# A helical minibinder against a Flammeovirga T9SS sorting domain protein

The starting design was a 74-residue minibinder with three helices. Its target was a T9SS type A sorting domain-containing protein from Flammeovirga, of which the sequence shown may be a single domain.

Target: MYREEQEEQLIKNSNSTQATMLKYITTFLYIISITSSFAQYQGGEGGGAHFGETVASVSFDLPITLSSFTLAGNHDGSVTLKWETSTEINNAYFEVQKSIDGRHWNTITEIEGAGNSAVKLAYTYTDNSPNIGKTYYRLHQIDFDKNESYSSVLVYQNGEVETVLSLFTYPNPFVSSFTVTGDEVELSTLKVFDANGREIILSQKIENTNTVTISLVEFPKGMYFIKTRKLSKCVIKK

Starting design: MDKEKYLKKIEEILKKYGDDPEAALEKLEKLSKEFFEEYKKSKDEKDKEKYKEVNNIMGKLFQILLKEIKKLKQ

Predicted starting complex, target first:
Amino acid sequence: MYREEQEEQLIKNSNSTQATMLKYITTFLYIISITSSFAQYQGGEGGGAHFGETVASVSFDLPITLSSFTLAGNHDGSVTLKWETSTEINNAYFEVQKSIDGRHWNTITEIEGAGNSAVKLAYTYTDNSPNIGKTYYRLHQIDFDKNESYSSVLVYQNGEVETVLSLFTYPNPFVSSFTVTGDEVELSTLKVFDANGREIILSQKIENTNTVTISLVEFPKGMYFIKTRKLSKCVIKK
Amino acid sequence: MDKEKYLKKIEEILKKYGDDPEAALEKLEKLSKEFFEEYKKSKDEKDKEKYKEVNNIMGKLFQILLKEIKKLKQ
Repeated sequence: MYREEQEEQLIKNSNSTQATMLKYITTFLYIISITSSFAQYQGGEGGGAHFGETVASVSFDLPITLSSFTLAGNHDGSVTLKWETSTEINNAYFEVQKSIDGRHWNTITEIEGAGNSAVKLAYTYTDNSPNIGKTYYRLHQIDFDKNESYSSVLVYQNGEVETVLSLFTYPNPFVSSFTVTGDEVELSTLKVFDANGREIILSQKIENTNTVTISLVEFPKGMYFIKTRKLSKCVIKK
Repeated sequence: MDKEKYLKKIEEILKKYGDDPEAALEKLEKLSKEFFEEYKKSKDEKDKEKYKEVNNIMGKLFQILLKEIKKLKQ
């Protein structure tokens, strides 16, 4: 990476999207290359700290989203888990977790992630020792910065697989807004109704594939219903 | 593992393919796989820190390029 003069020339040529992108990326790499400590740069000084804070504070805000997570029972009694990612950003590994009750989880293996991937990747694991009765499975994803996320829960019993279907709302009662956590397919069909059964047309804020936020700031206090394809739940505005 | 080697390769890719974010991302993807394979072979604890540092930079570049690609398709 070279001097301010090269950067200034790229700025003068910034009449096109290509020139603008090159300036951004070259500036980003230039700043990284002149500092020997990324952590020290984050703890930074005033004027340089604003630019360095921009570089150091760039967070990973594209969600690492599983495009699928499935189970299949095998004739020998084992269970094969398969999952796919559409992209991976900073992903260190997955833990495959198992539970007898859906609340207390044990890690049965770790599957190495890709670090960074812009293409779809497929993963598989076979559990040779599913629980007698129900076996709950989930994935626990850990990135290199120790941030964590969890997949939906799948339940296996007697050759049958089911997703745990529920709607969880918080807070309830609520003042102006509340969140709904649930299955992605159910949330895609979510509608809100007032106490008279009239649908309230509003935009939902999607927080991630399993969480949306509903805002009813200008609406009267009282009872409201959220409904999905298979589920419904009452919430109370106070 | 040589941190400066990978940073220079990233710079070369961005200079050569800066006008084509899809092509740049494709080349960075290939480089990221090469770097990850080198990390997996290494027994040196210093190499783990070098990998994490460069991988963090690479991840942010992936995010930037993916956002630019999405914007161009809209």

All structures and binding changes described here were predicted by computation, and none was observed experimentally.

The design sat with its second and third helices against the target. On the second, L25, E29, F36 and K40 lay along the target's E112 to A118 stretch. On the third, Y51 and K52 met target F144, N55 hydrogen-bonded to target N90 and N116, and F62 rested on target I89 and N116 to A118. The same helix also reached target F28 and the target loop from S59 to L62.

Step 1. The binder's K40, which lay against target E112, was changed from K to N. The variant was predicted to bind far worse, and no reliable placement emerged. Asparagine is shorter, uncharged and less suited to a helix, any of which may have mattered beside this acidic residue.

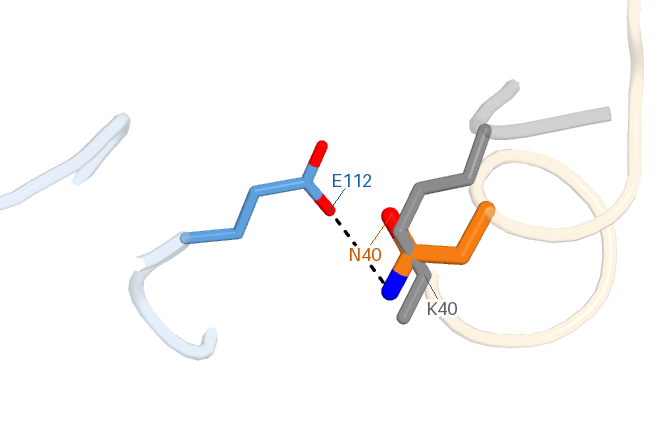
K to N at position 40 near target E112, with the old side chain gray, the new one orange and target residues blue. Here and below, any dashes link polar atoms that lie close in one sampled model; some don't hold up in repeat predictions, and the text doesn't count them.

Step 2. The replacement was Q to I at position 63, where glutamine had hydrogen-bonded to the backbone of target S59, D61 and L62 and leaned on F60 and L62. The modelled interface improved, making this the best design so far. Isoleucine kept target F60 and L62 and added I89, while binder K67 left target L62. Filling this nonpolar patch was apparently worth more than the hydrogen bonds.

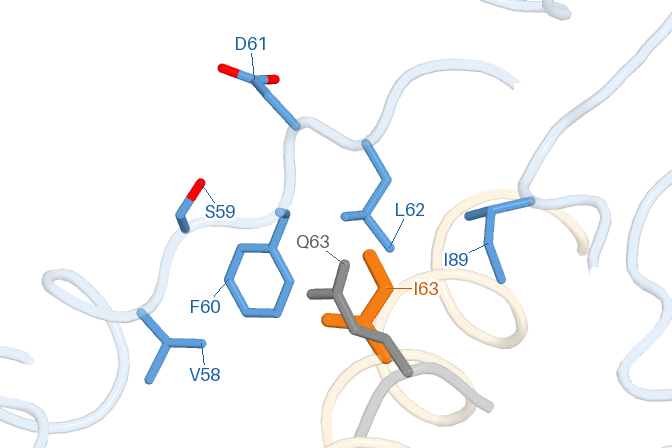
Q to I at position 63, with target V58 to L62 and I89.

Step 3. In the design carrying I63, binder L65 rested on target Y24, and it was changed from L to Q. This variant underperformed badly in silico, leaving its position on the target uncertain. A polar amide may have been costly to bury against the aromatic ring.

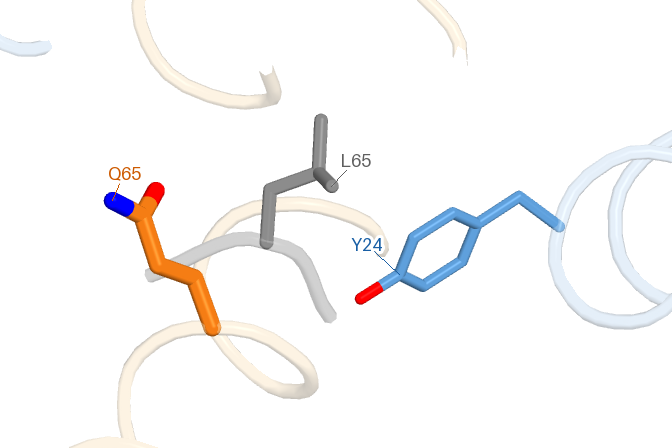
L to Q at position 65 near target Y24, with the variant laid onto the earlier design's pose.

Step 4. Position 61 went from L to E, removing a leucine that touched target F28 and I31. The prediction put the variant far behind and gave it no dependable pose. A carboxylate would probably have had to shed water between these hydrocarbon side chains with little in return.

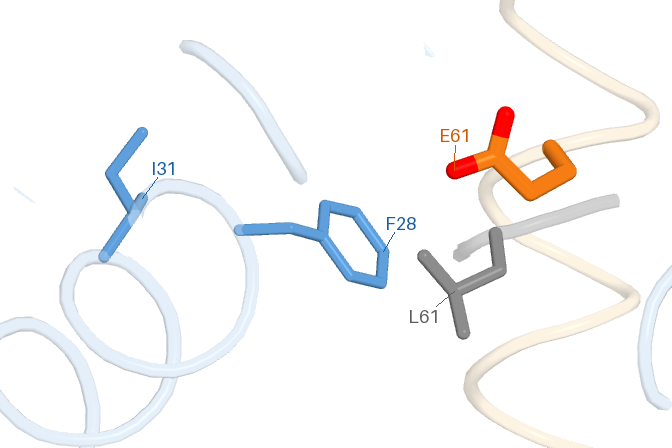
L to E at position 61, with target F28 and I31.

Step 5. Three replacements came together: K to Y at position 3, L to A at 14 and F to M at 62. K3 had touched target F38, L14 target Y24 and F28, and F62 target I89 and N116 to A118. The combination was predicted to bind worse. Y3 only grazed F38, A14 met target I25, and M62 kept just I89 and N116. Binder P21 gained target M21, while binder L7 and K8 lost contacts. Thinner packing was a plausible cause, but no single replacement could be blamed.

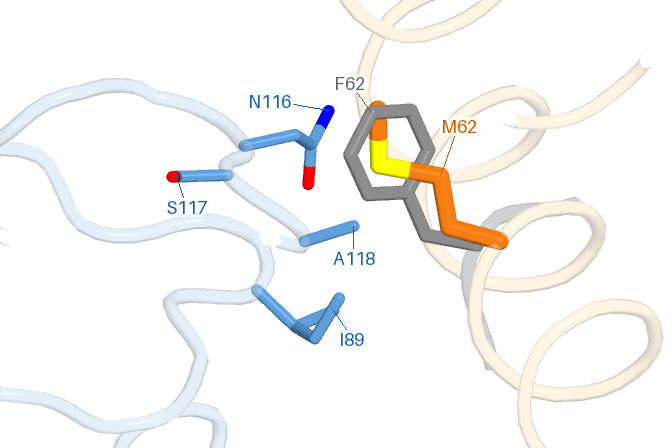
F to M at position 62, with target I89, N116, S117 and A118.

Step 6. L to E at position 7 altered a first-helix residue nestled among target F28, I32, F38 and Y41. The modelled interface deteriorated. Glutamate retained only I32, and binder K8 and E11 also lost their contacts with target Y41. A charge seemed poorly matched to this largely aromatic cluster.

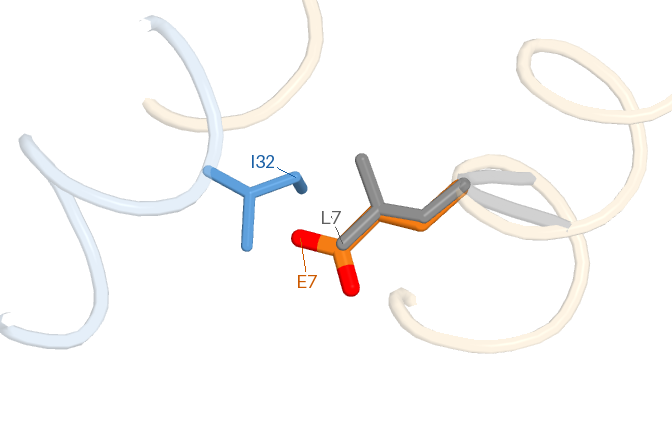
L to E at position 7 near target I32, with the old binder laid onto the new pose.

Step 7. Binder F36, which covered target G113 and A114, was changed from F to V. The replacement was expected to hurt greatly, and the complex could not be modelled with confidence. Valine may have been too short to reach the loop, and its branched shape is also less favorable in a helix.

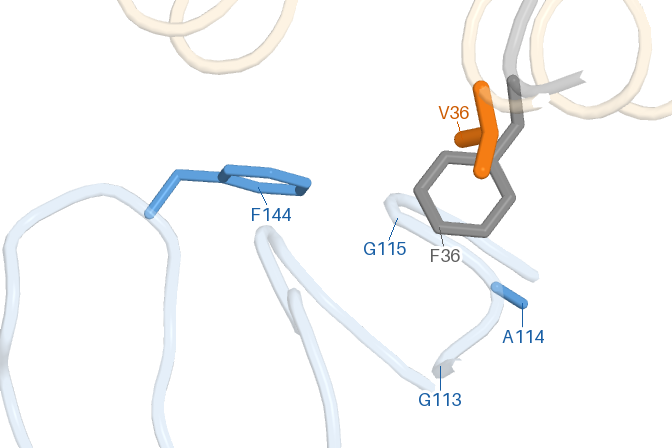
F to V at position 36, with target G113, A114, G115 and F144.

Step 8. At position 8, where lysine lay along target Y41, the replacement was K to W. It came out behind in the prediction. Tryptophan touched target Y41 and G43, but binder K40 lost target E112. The bulky ring may have disturbed the fit, although the local contacts did not explain the result.

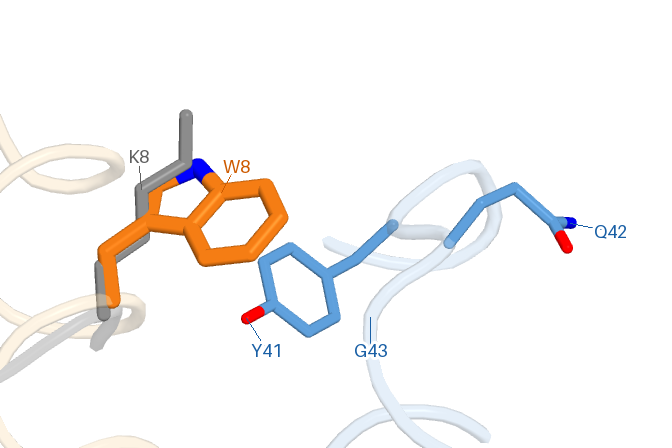
K to W at position 8, with target Y41, Q42 and G43.

Step 9. Farther along the first helix, K to W at position 15 replaced a lysine that touched target I25. The variant underperformed in silico, even though tryptophan kept I25 and added target E45. The contacts offered no clear reason; losing a positive charge near that glutamate was one possibility.

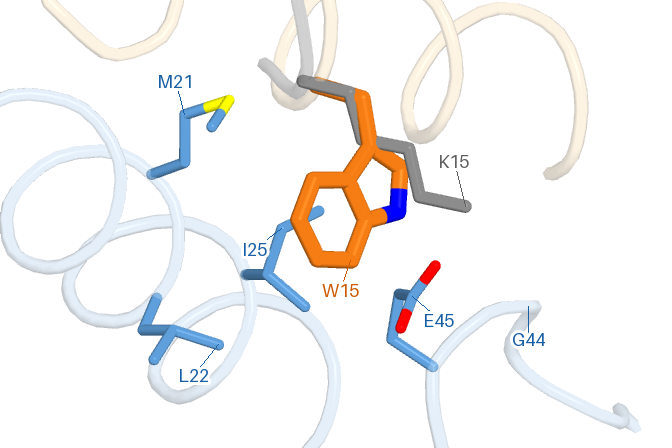
K to W at position 15, with target M21, L22, I25, G44 and E45.

Step 10. The lysine beside target Y41 was varied again, with K to Y at position 8. This design was predicted to bind worse. Tyrosine scarcely reached Y41, and binder E11 lost its contact with target G43 and its hydrogen bond to the G44 backbone. Together with the tryptophan result, this suggested that a flexible, charged chain suited the position better than a ring.

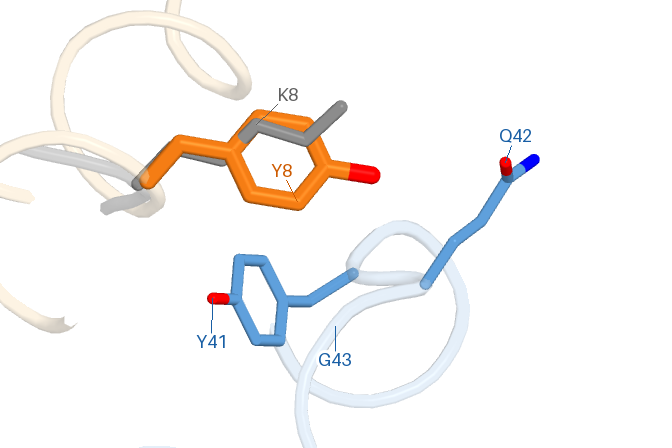
K to Y at position 8, with target Y41, Q42 and G43.

Step 11. This step combined E to I at position 29, N to Q at 55 and L to M at 61. E29 had hydrogen-bonded to target S117 and the A118 backbone, N55 had bonded to target N90 and N116, and L61 had touched target F28 and I31. The variant fell far behind in the prediction, without a trustworthy pose. Isoleucine cannot make side-chain hydrogen bonds and glutamine moves the amide outward, so disrupted polar pairing was plausible, but the three effects could not be separated.

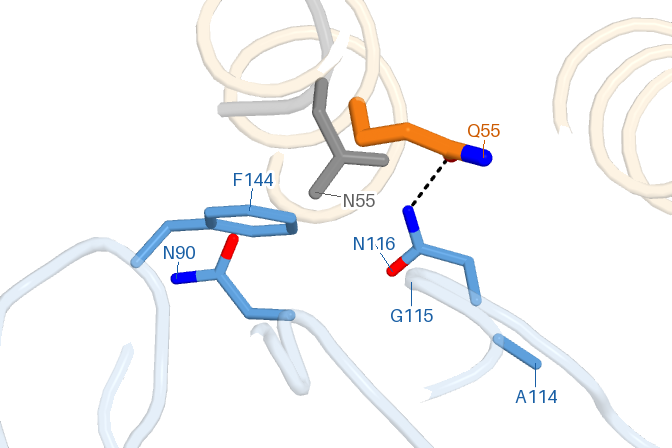
N to Q at position 55, with target N90, A114, G115, N116 and F144.

Step 12. F to R at position 36 exchanged the ring over target G113 and A114 for a long, basic side chain. The variant outperformed its parent in silico and became the best design so far. Arginine still lay on A114 and now hydrogen-bonded to its backbone. That bond to an exposed loop apparently outweighed the loss of binder E29's bond to target S117 and the contacts of binder Y39 and K40 with target F144 and E112, respectively.

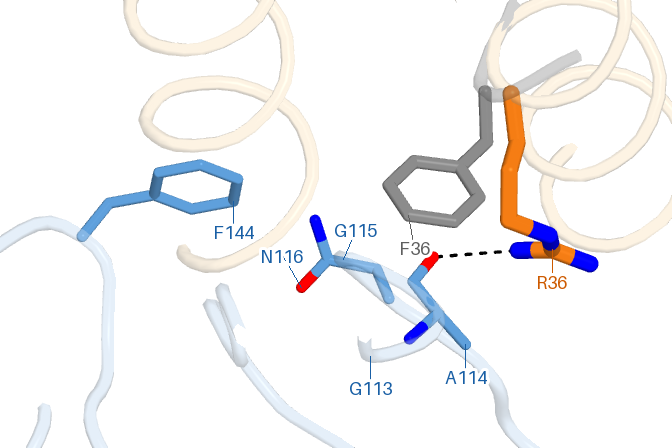
F to R at position 36, with target G113 to N116 and F144.

Step 13. With I63 and R36 in place, the leucine touching target A118 underwent L to F at position 25. The modelled interface deteriorated sharply. Phenylalanine spread across target N116 to A118, while binder F62 lost target S117, binder E29 lost target V119, and binder N56 lost its bond to target N90. The larger ring probably crowded its neighbors.

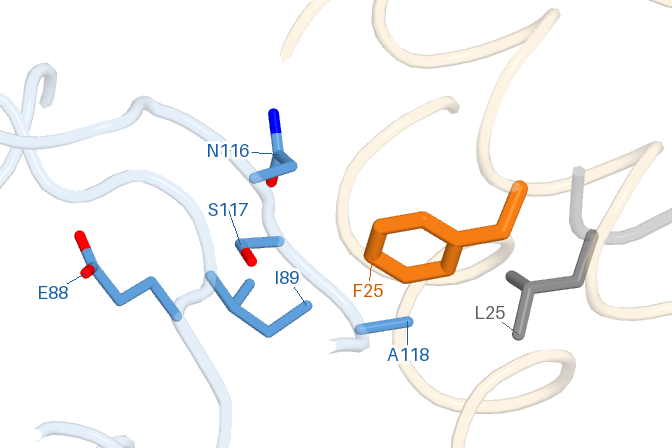
L to F at position 25, with target E88, I89, N116, S117 and A118.

Step 14. The arginine bonded to the backbone of target A114 was changed, R to Y at position 36. The prediction was for far worse binding. Tyrosine bonded instead to target E112 and the G113 backbone, and binder N56 gained a bond to target D145, but first-helix contacts with target F38 and G43 disappeared. The new bonds seemingly could not substitute for arginine's charge and hold on A114.

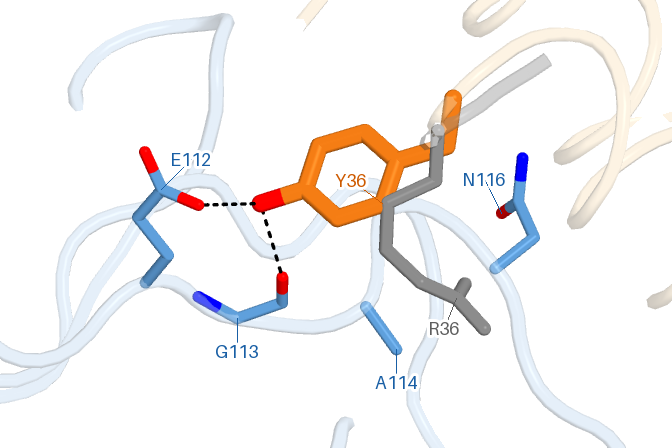
R to Y at position 36, with target E112, G113, A114 and N116.

Step 15. The replacements were K to R at position 40, N to K at 56 and L to A at 65. K40 had by now only brushed target E112, N56 had bonded to target N90, and L65 had rested on target Y24. The set came out ahead in the prediction and was carried forward. R40 formed a salt bridge with target E112 and bonded to the G113 backbone, while K56 lay on target F144 and paired with D145. A65 made no lasting contact, and binder K3 and L7 let go of target F38, with L7 also leaving Y41. Charge pairing probably helped, though no replacement was isolated. Leucine at 65 was dispensable in this setting, so the earlier trouble there may have lain with glutamine itself.

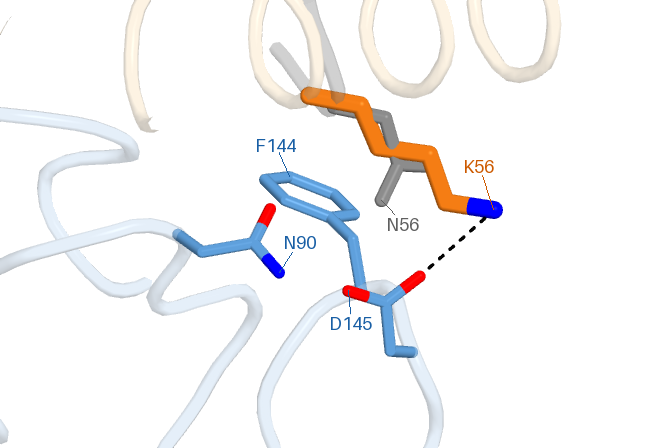
N to K at position 56, with target N90, F144 and D145.

Step 16. In that design, R36 bonded to the backbone of both target A114 and N116, and it was changed from R to K. The replacement was expected to hurt. Lysine still touched A114 but bonded to the target G113 backbone, which binder R40 then lost; binder E29 regained its bond to target S117. Since the charge was preserved, arginine's advantage probably lay in the reach and breadth of its guanidinium group.

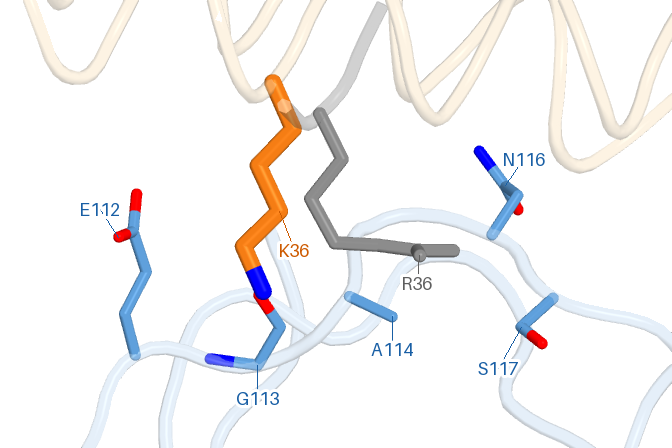
R to K at position 36, with target E112, G113, A114, N116 and S117.

Step 17. F to M at position 62 was made on its own, removing the ring that spanned target I89 and N116 to A118. The variant underperformed by a wide margin in silico. Methionine retained only N116, and the binder shifted on the target. A broad, rigid ring appeared to seat the helix in a way that a flexible chain could not.

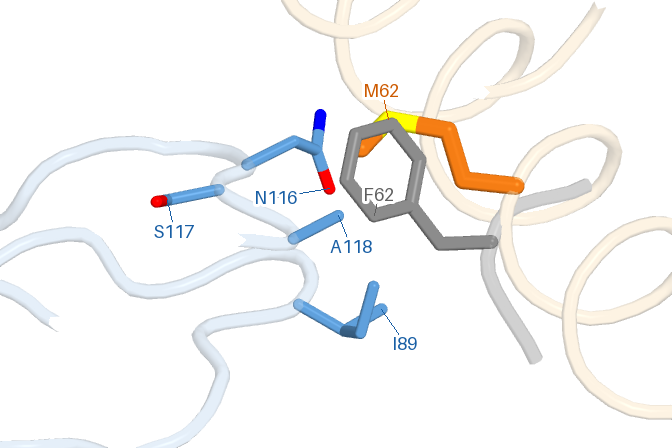
F to M at position 62, with target I89, N116, S117 and A118.

The best design overall came from step 15 and differed from the start by R36, R40, K56, I63 and A65. It was predicted to bind far better than the starting design, and its interface was modelled with confidence.

Final design: MDKEKYLKKIEEILKKYGDDPEAALEKLEKLSKEFREEYRKSKDEKDKEKYKEVNKIMGKLFIIALKEIKKLKQ

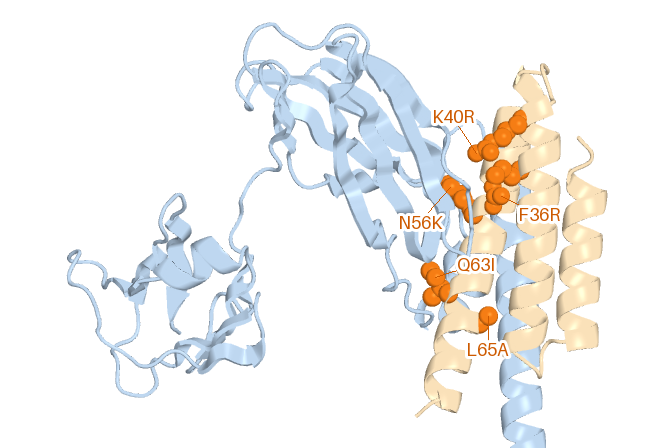
The whole final complex, with the target pale blue, the binder pale orange and side chains that differ from the start as orange spheres.

The predictions favored a nonpolar center on the binder's third helix, with phenylalanine at 62 against target I89 and N116 to A118, and isoleucine at 63 against target F60, L62 and I89. Leucine at 25 suited the space beside target A118. Around this center they favored hydrogen bonds to the target's loop backbone, notably from arginine at 36 to A114 and N116, accompanied by binder E29, S32 and N55. Basic side chains faced the target's acids: binder R40 paired with E112, K56 with D145 and K67 with D61. Support for R40 and K56 came only from a combined change, and K67 was never varied.

The predictions argued against acidic residues at binder positions 7 and 61, glutamine at 65, asparagine at 40, methionine at 62, and aromatic rings at 8, 15 and 25. At position 36, valine, tyrosine and lysine each fell behind the residue they replaced. Extra contacts alone were a poor guide, and the favored side chains were those that matched the local chemistry and left room for their neighbors.